Engineer: The binder covers a patch of helices and neighbouring loops on a bacterial cytokinin riboside 5'-monophosphate phosphoribohydrolase.

The target sequence is: MNIAVYCGSNFGNNPAFAAAATELGTWMGQSGHNLVYGGSSVGLMGLVSRATLDAGAKAIGVEPAFFLEQGIPQHKDVELRVVETMSERKAMMIELADAFVALPGGVGTLEEIIEIMSRIHLELGQTDCYLLNVEGYWGDFKAMLQSMSAQGFVSAADLDHYHFPATVGELSELLG

The starting minibinder, 80 residues long, is: MKELTYEEQLKMFKKILPDKSDEKAEKNVKGAYEIYKKLVKEKPDVEPSYVFGLAGAELFLQEPEQLSTAELLKFPKALA

In silico complex, binder last:
């Protein structure tokens, strides 16, 4: 299946994030899954895409034209889809993907995975999403979602579809 | 926190990847050491061994012929 991976464009400060991205890409490629991602060849995006390609699967990068005009590096083996806007980039990644995974990242990563959570709630075609909780990176966000549920804004049923596996091994068992 | 010297990084590299020839190990660590020196200045509150791991990941992306994906995975786990 095609798996969308949302992640940071840098490594962060903990090399465990780099390890997780590399493990995820390796697992996807060995399992016959293709990567859908933001198209960058740097940071966690670079690691997950390189590992997927090295494991023998496809990587589909979705990039807005203005990032290419800025000279952002590209892998020559990546199947590139060029769009005009960030909104089109997000929409195309959703259209191309069967499943949705977040690695560690900043507010842009959070925006992307929250859109999937909203689409799950609204029953717009997505059923589950997965935040790879590397060394507890997403723990505060999970707690925030639980607080929203306690305050009546997020149902317990919706929370059951937002998964926080700690490892690629746990993620692989959830996805199959 | 104390910066890792070139010799300390080379020793760590050879311990993590003992099957690499001395020539290949020195080439890898020489490249990673330049990245490390920049990163340690940018990240003064990050443990130097973590910065070594980050420098290795950056070198892997810049020079993929020097490390395999499987080899790269040994560095973050060995340093954490």
């Amino acid at each position: 299946m095609n798996i969308a991976v949302y992640c940071g464009s840098n490594f962060g400060n903990n090399p465990a994030f780099a390890a997780a991205a590399t493990e995820l890409g390796t697992w996807m490629g060995q399992s016959g899954h293709n990567l859908v991602y933001g198209g960058s060849s740097v940071g966690l995006m670079g690691l997950v895409s390189r590992a997927t390609l090295d494991a023998g699967a496809k990587a589909i990068g979705v990039e807005p034209a203005f990032f290419l005009e800025q000279g952002i590096p590209q892998h020559k083996d990546v199947e590139l889809r060029v769009v005009e806007t960030m909104s089109e980039r997000k929409a195309m990644m959703i259209e191309l993907a069967d499943a949705f995974v977040a690695l560690p990242g900043g507010v842009g990563t959070l925006e992307e995975i929250i859109e999937i959570m909203s689409r799950i709630h609204l029953e717009l075609g997505q059923t589950d999403c997965y935040l790879l909780n590397v060394e507890g990176y997403w723990g505060d966000f999970k707690a925030m979602l639980q607080s929203m549920s306690a305050q009546g804004f997020v149902s317990a049923a919706d929370l059951d579809h937002y998964h926080f596996p700690a490892t690629v091994g746990e993620l692989s068992e959830l996805l199959g | 926190m104390k910066e890792l010297t070139y010799e300390e990084q080379l020793k760590m590299f050879k311990k993590i990847l003992p099957d690499k020839s001395d020539e290949k190990a020195e080439k890898n660590v020489k490249g990673a050491y330049e990245i490390y020196k920049k990163l340690v200045k940018e990240k003064p509150d990050v443990e130097p061994s973590y910065v070594f791991g980050l420098a290795g990941a950056e070198l892997f992306l810049q020079e993929p012929e020097q490390l395999s994906t499987a080899e790269l995975l040994k560095f973050p786990k060995a340093l954490a």

Analyst: All structures and binding effects here are model predictions, and experiments might show otherwise. Each mutant is compared with the template, the best design so far.

Engineer: Binder Val46, in a loop, rests against target Asn13. Does valine 46 to glutamine bring stronger predicted binding?

Analyst: No, predicted binding weakens greatly. The mutant has no reliable bound arrangement, so contacts cannot explain why.

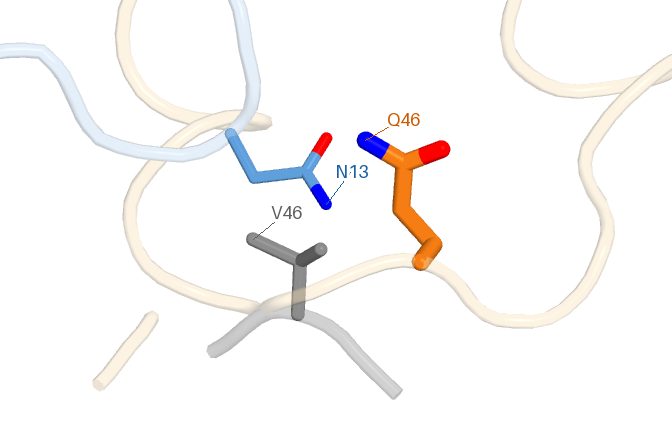
Valine 46 to glutamine, overlaid on the template's pose, with the old side chain gray, the new one orange and target Asn13 blue. These views use one predicted model apiece and draw its polar contacts as dashes; only those that persist from model to model count as bonds in the text.

Engineer: Binder Gln9, in helix 1, and Gln66, in a loop, make no lasting target contact. Do glutamine 9 to methionine and glutamine 66 to alanine make a weaker or stronger predicted partner?

Analyst: Stronger, the predictions suggest, and this becomes the template. Neither new residue holds the target, but binder Phe60 and Pro64 gain backbone hydrogen bonds to target Arg50. The effect may be indirect, and neither mutation can be credited alone.

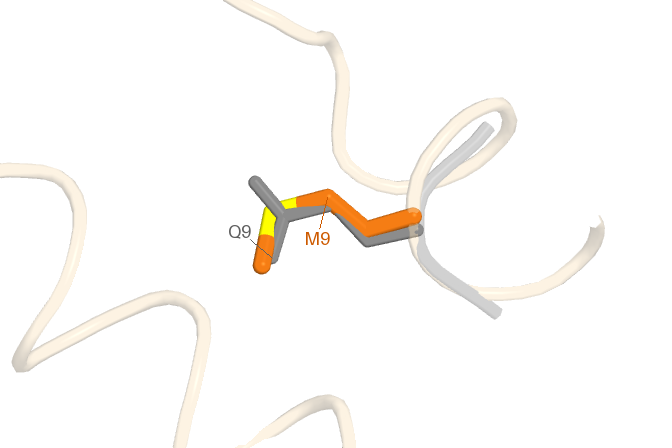
Glutamine 9 to methionine, with no target residue near enough to draw.

Engineer: In binder helix 3, Phe60 touches target Leu47 and Arg50, while binder Leu61 meets target Phe11, Val42, Gly46 and Leu47. Are phenylalanine 60 to glutamate and leucine 61 to isoleucine expected to make the binder stick better?

Analyst: No, predicted binding is far worse, with no dependable placement. The added charge, the altered branching or both could disrupt this largely nonpolar patch.

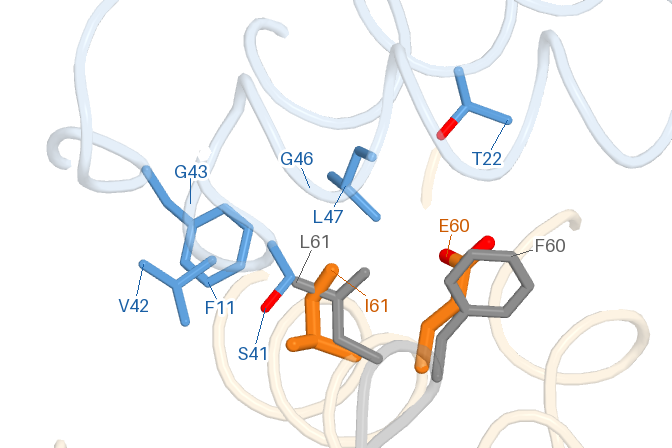
Phenylalanine 60 to glutamate and leucine 61 to isoleucine, with target residues including Phe11, Val42 and Leu47.

Engineer: Binder Ala57, also in helix 3, lies against target Phe11. Which direction does modelled binding move with alanine 57 to isoleucine?

Analyst: Sharply downward, and no convincing complex emerges. A larger side chain may not fit there.

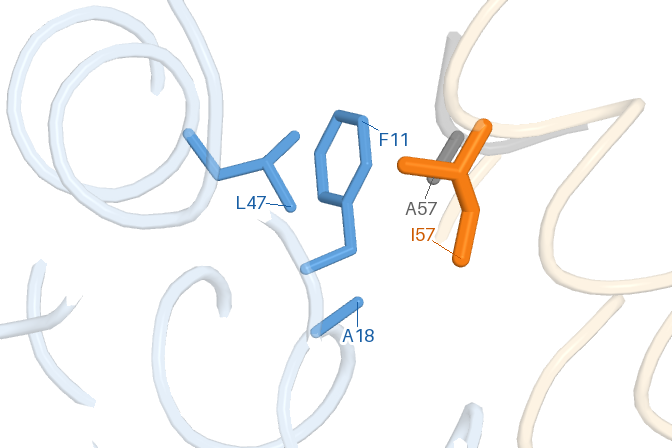
Alanine 57 to isoleucine, with target Phe11, Ala18 and Leu47.

Engineer: Binder Pro76, in helix 4, contacts target Pro15 and Ala19. Does proline 76 to leucine strengthen predicted binding?

Analyst: Yes, much stronger binding is predicted, making this the template. Leu76 sits against target Ala18 and Ala19, and binder Ala80 now reaches target Pro15 and Ala16. Leucine probably covers the small alanines well, and removing proline may steady the helix.

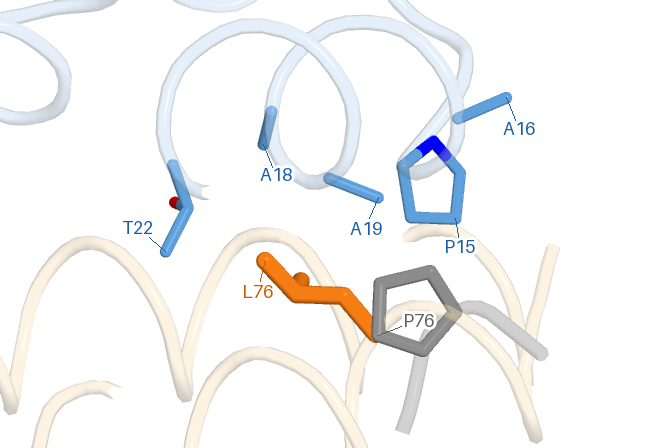
Proline 76 to leucine, with target Pro15, Ala16, Ala18, Ala19 and Thr22.

Engineer: Binder Phe60 leans on target Leu47 and Arg50, its backbone bonding to the latter. Does phenylalanine 60 to tyrosine make a weaker or stronger predicted partner?

Analyst: Apparently neither, so the template stays. Tyr60 keeps the same contacts, suggesting that the hydroxyl adds little.

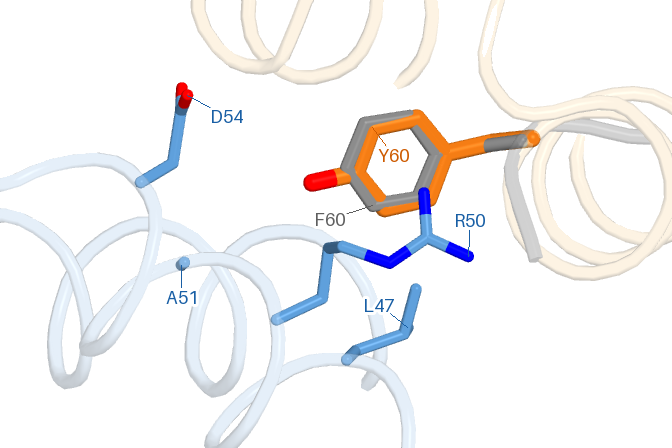
Phenylalanine 60 to tyrosine, with target Leu47, Arg50, Ala51 and Asp54.

Engineer: Binder Leu61 nestles among target Phe11, Val42, Gly46 and Leu47. In your view, does leucine 61 to lysine improve the modelled grip?

Analyst: No, it makes predicted binding far worse. Lys61 only grazes target Ser41 and Val42. Binder Glu58 loses target Phe11, and binder Phe60 loses its bond to target Arg50. This greasy hollow probably accommodates a charge poorly.

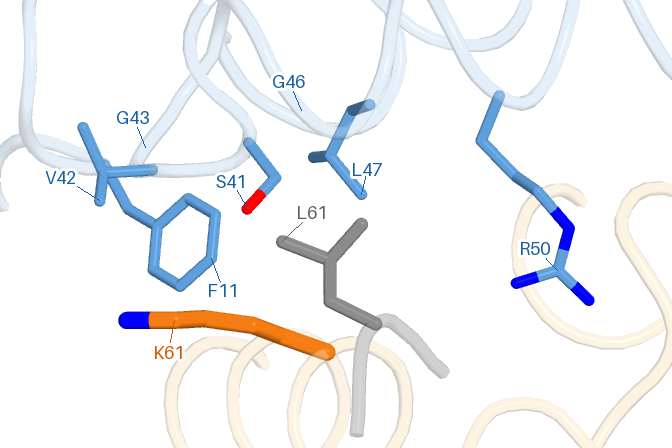
Leucine 61 to lysine, with target residues including Phe11, Ser41, Val42 and Leu47.

Engineer: Binder Glu58, in helix 3, touches target Phe11. Which way does computed binding move with glutamate 58 to lysine?

Analyst: It stays roughly flat, and the template keeps glutamate. Lys58 also touches Phe11, so the contact likely depends on the side chain's carbon stem more than its charge.

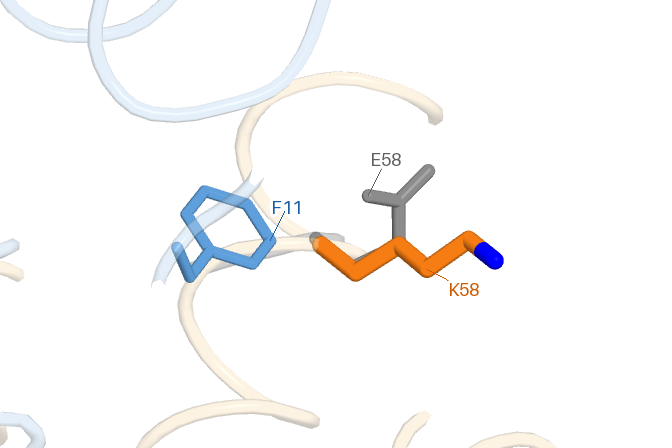
Glutamate 58 to lysine, with target Phe11.

Engineer: Binder Ala57 meets target Phe11, and the binder's terminal Ala80 meets target Pro15 and Ala16. Do alanine 57 to isoleucine and alanine 80 to valine bring stronger predicted binding?

Analyst: No, predicted binding falls steeply. Val80 keeps alanine's contacts, and Ile57 adds target Ala18 and Leu47. However, binder Glu58, Leu61 and Pro64 lose their links to target Phe11, Val42 and Arg50, respectively. Crowding at position 57 is plausible, although this pair does not isolate it.

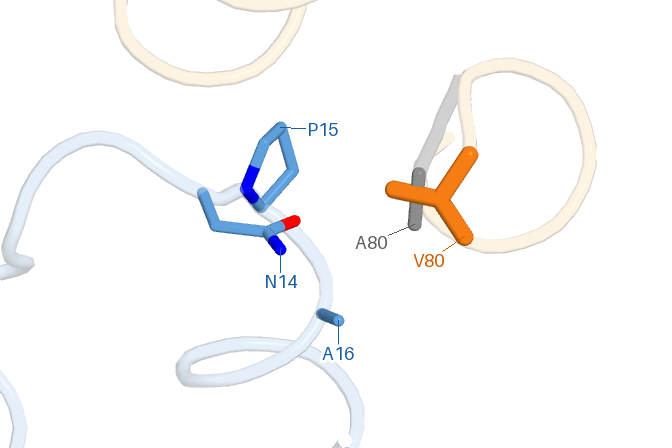
Alanine 80 to valine, with target Asn14, Pro15 and Ala16.

Engineer: Binder Leu61 occupies the hollow beside target Phe11. Binder Thr69, in helix 4, touches target Ala51 and hydrogen bonds to target Asp54. Do leucine 61 to histidine and threonine 69 to histidine make a weaker or stronger predicted partner?

Analyst: Weaker, by prediction. His61 keeps leucine's contacts and hydrogen bonds to the backbone of target Gly43. His69 keeps threonine's partners and adds target Arg50. Yet both binder backbone bonds to Arg50 disappear, as does binder Glu58's contact with target Phe11. Either ring might shift its neighbours.

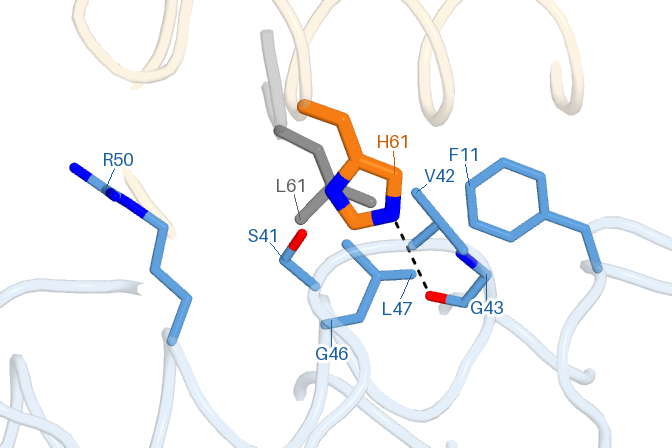
Leucine 61 to histidine, with target residues including Phe11, Val42, Gly43 and Leu47.

Engineer: Binder Phe60 lies across target Leu47 and Arg50. Is phenylalanine 60 to serine expected to make the binder stick better?

Analyst: No, predicted binding stays about where it is, and the template is unchanged. Ser60 gives up the packing but retains the backbone bond to target Arg50, and binder Leu67 gains another to that arginine. The ring seems dispensable, perhaps because the new bond compensates.

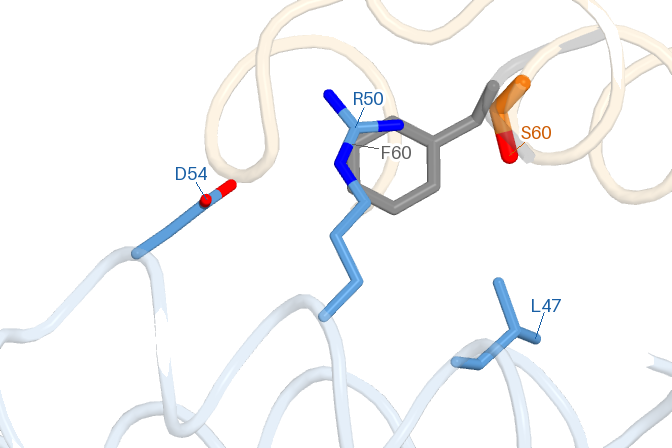
Phenylalanine 60 to serine, with target Leu47, Arg50 and Asp54.

Engineer: Binder Leu54, in helix 3, touches target Phe11 and Asn13, while binder Leu61 fills the nonpolar hollow. Where does modelled binding go with leucine 54 to arginine and leucine 61 to proline?

Analyst: Far downward. Arg54 retains only Phe11. Pro61 touches target Leu47 and makes a backbone bond to target Arg50, but binder Phe60 and Pro64 lose theirs. Reduced packing or a distorted helix could be responsible, with each mutation's share unknown.

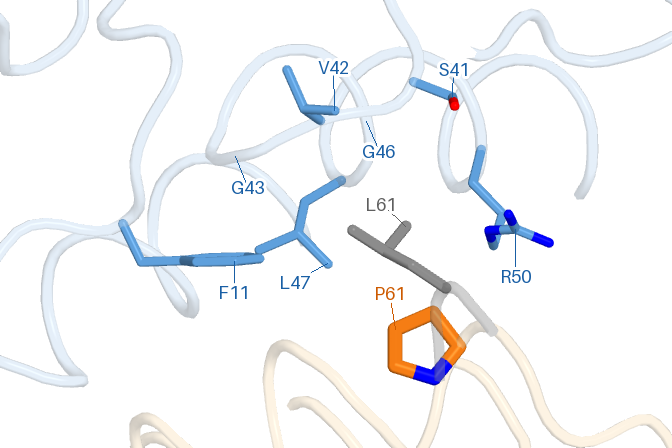
Leucine 61 to proline, with target residues including Phe11, Val42, Leu47 and Arg50.

Engineer: Binder Ala57 touches only target Phe11. Does alanine 57 to phenylalanine give stronger predicted binding than the template's?

Analyst: No, computed binding weakens greatly, even though Phe57 also reaches target Pro15, Ala18 and Leu47. The contacts alone do not explain this, but the ring may be too bulky for close seating.

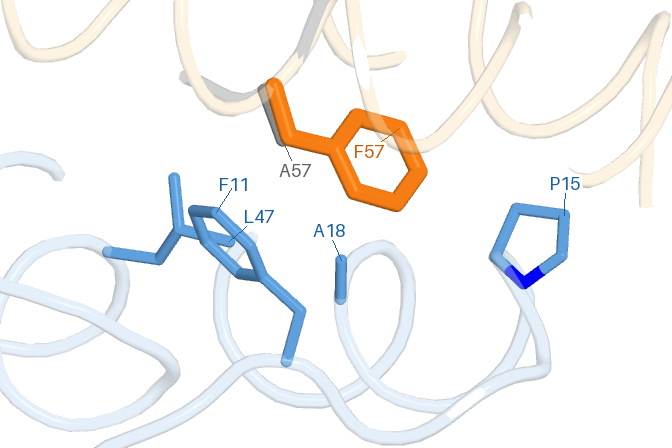
Alanine 57 to phenylalanine, with target Phe11, Pro15, Ala18 and Leu47.

Engineer: Binder Leu61 spans target Phe11, Val42, Gly46 and Leu47. Is the leucine 61 to aspartate mutant a weaker or stronger predicted partner?

Analyst: Weaker, it appears from the predictions. Asp61 hydrogen bonds to the backbone of target Gly43 but leaves Gly46 and Leu47, and both backbone bonds to target Arg50 vanish. Despite some new packing elsewhere, a short, charged side chain seems a poor substitute for leucine.

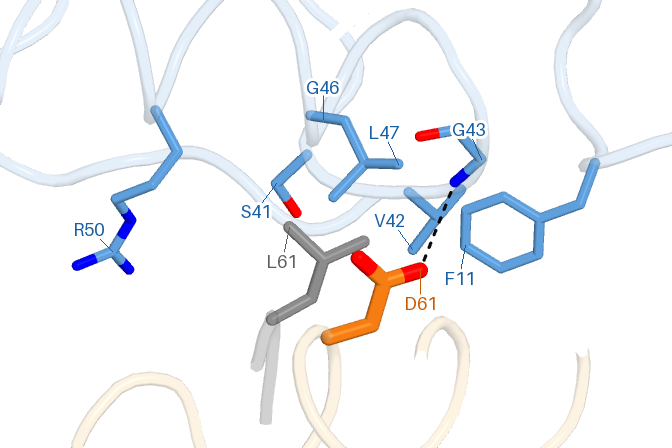
Leucine 61 to aspartate, with target residues including Phe11, Val42, Gly43 and Leu47.

Engineer: Binder Ala57 adjoins target Phe11, and the backbone of binder loop residue Pro64 bonds to target Arg50. Do alanine 57 to valine and proline 64 to aspartate improve the modelled grip?

Analyst: No, predicted binding worsens. Val57 adds target Ala18 and Leu47, while Asp64 scarcely reaches Arg50. Binder Glu58 loses target Phe11, and binder Leu61 loses target Val42. Crowding, a looser loop or both may contribute.

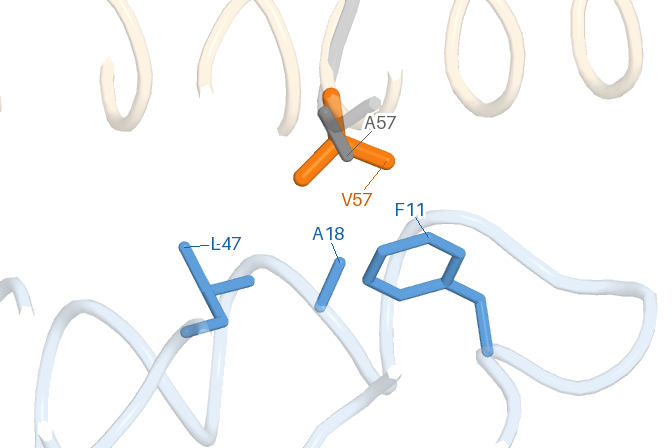
Alanine 57 to valine, with target Phe11, Ala18 and Leu47.

Engineer: Binder Ala57 still faces target Phe11 in the template carrying Leu76. Which direction does computed binding move with alanine 57 to isoleucine alone?

Analyst: Steeply downward. Ile57 adds target Ala18 and Leu47, but binder Glu58 and Leu61 lose target Phe11 and Val42, respectively, and binder Phe60 loses its backbone bond. The extra bulk probably wedges helix 3 out of position.

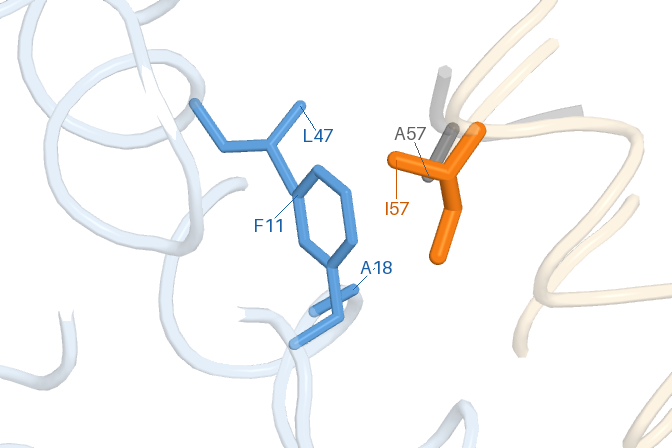
Alanine 57 to isoleucine, with target Phe11, Ala18 and Leu47.

Engineer: Which design comes out best overall?

Analyst: The one combining glutamine 9 to methionine, glutamine 66 to alanine and proline 76 to leucine. It is predicted to bind far better than the starting design, with a confidently modelled interface.

Its sequence is: MKELTYEEMLKMFKKILPDKSDEKAEKNVKGAYEIYKKLVKEKPDVEPSYVFGLAGAELFLQEPEALSTAELLKFLKALA

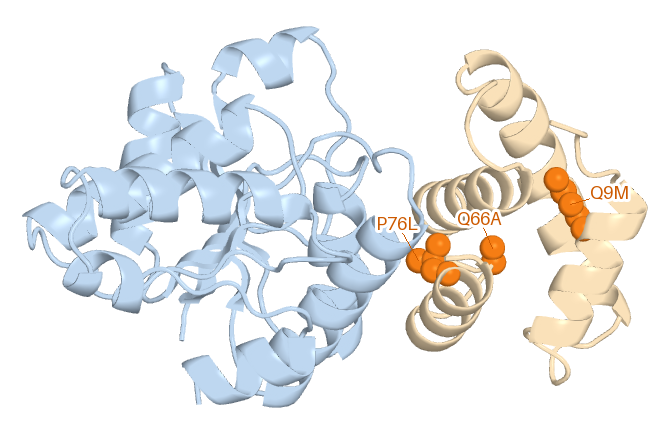
The whole final complex, with the target pale blue, the binder pale orange and the mutated side chains as orange spheres.

Engineer: What does this target want from a binder?

Analyst: The predictions favor a close nonpolar fit. On the binder, that means small Ala57 against target Phe11, Leu61 in the hollow between target Phe11 and Leu47, and Leu76 over target Ala18 and Ala19. They also favor keeping binder Val46, the Met9 and Ala66 pair, and backbone hydrogen bonds to target Arg50. Binder Lys43, Thr69 and Lys77 make polar links to target Asn13, Asp54 and Glu23, respectively, though their individual worth is untested.

Binder position 58 tolerates lysine, and position 60 tolerates tyrosine or serine. The predictions argue against bulk at 57, charge at 61 and glutamine at 46, and against gaining a local contact at the cost of neighbouring ones.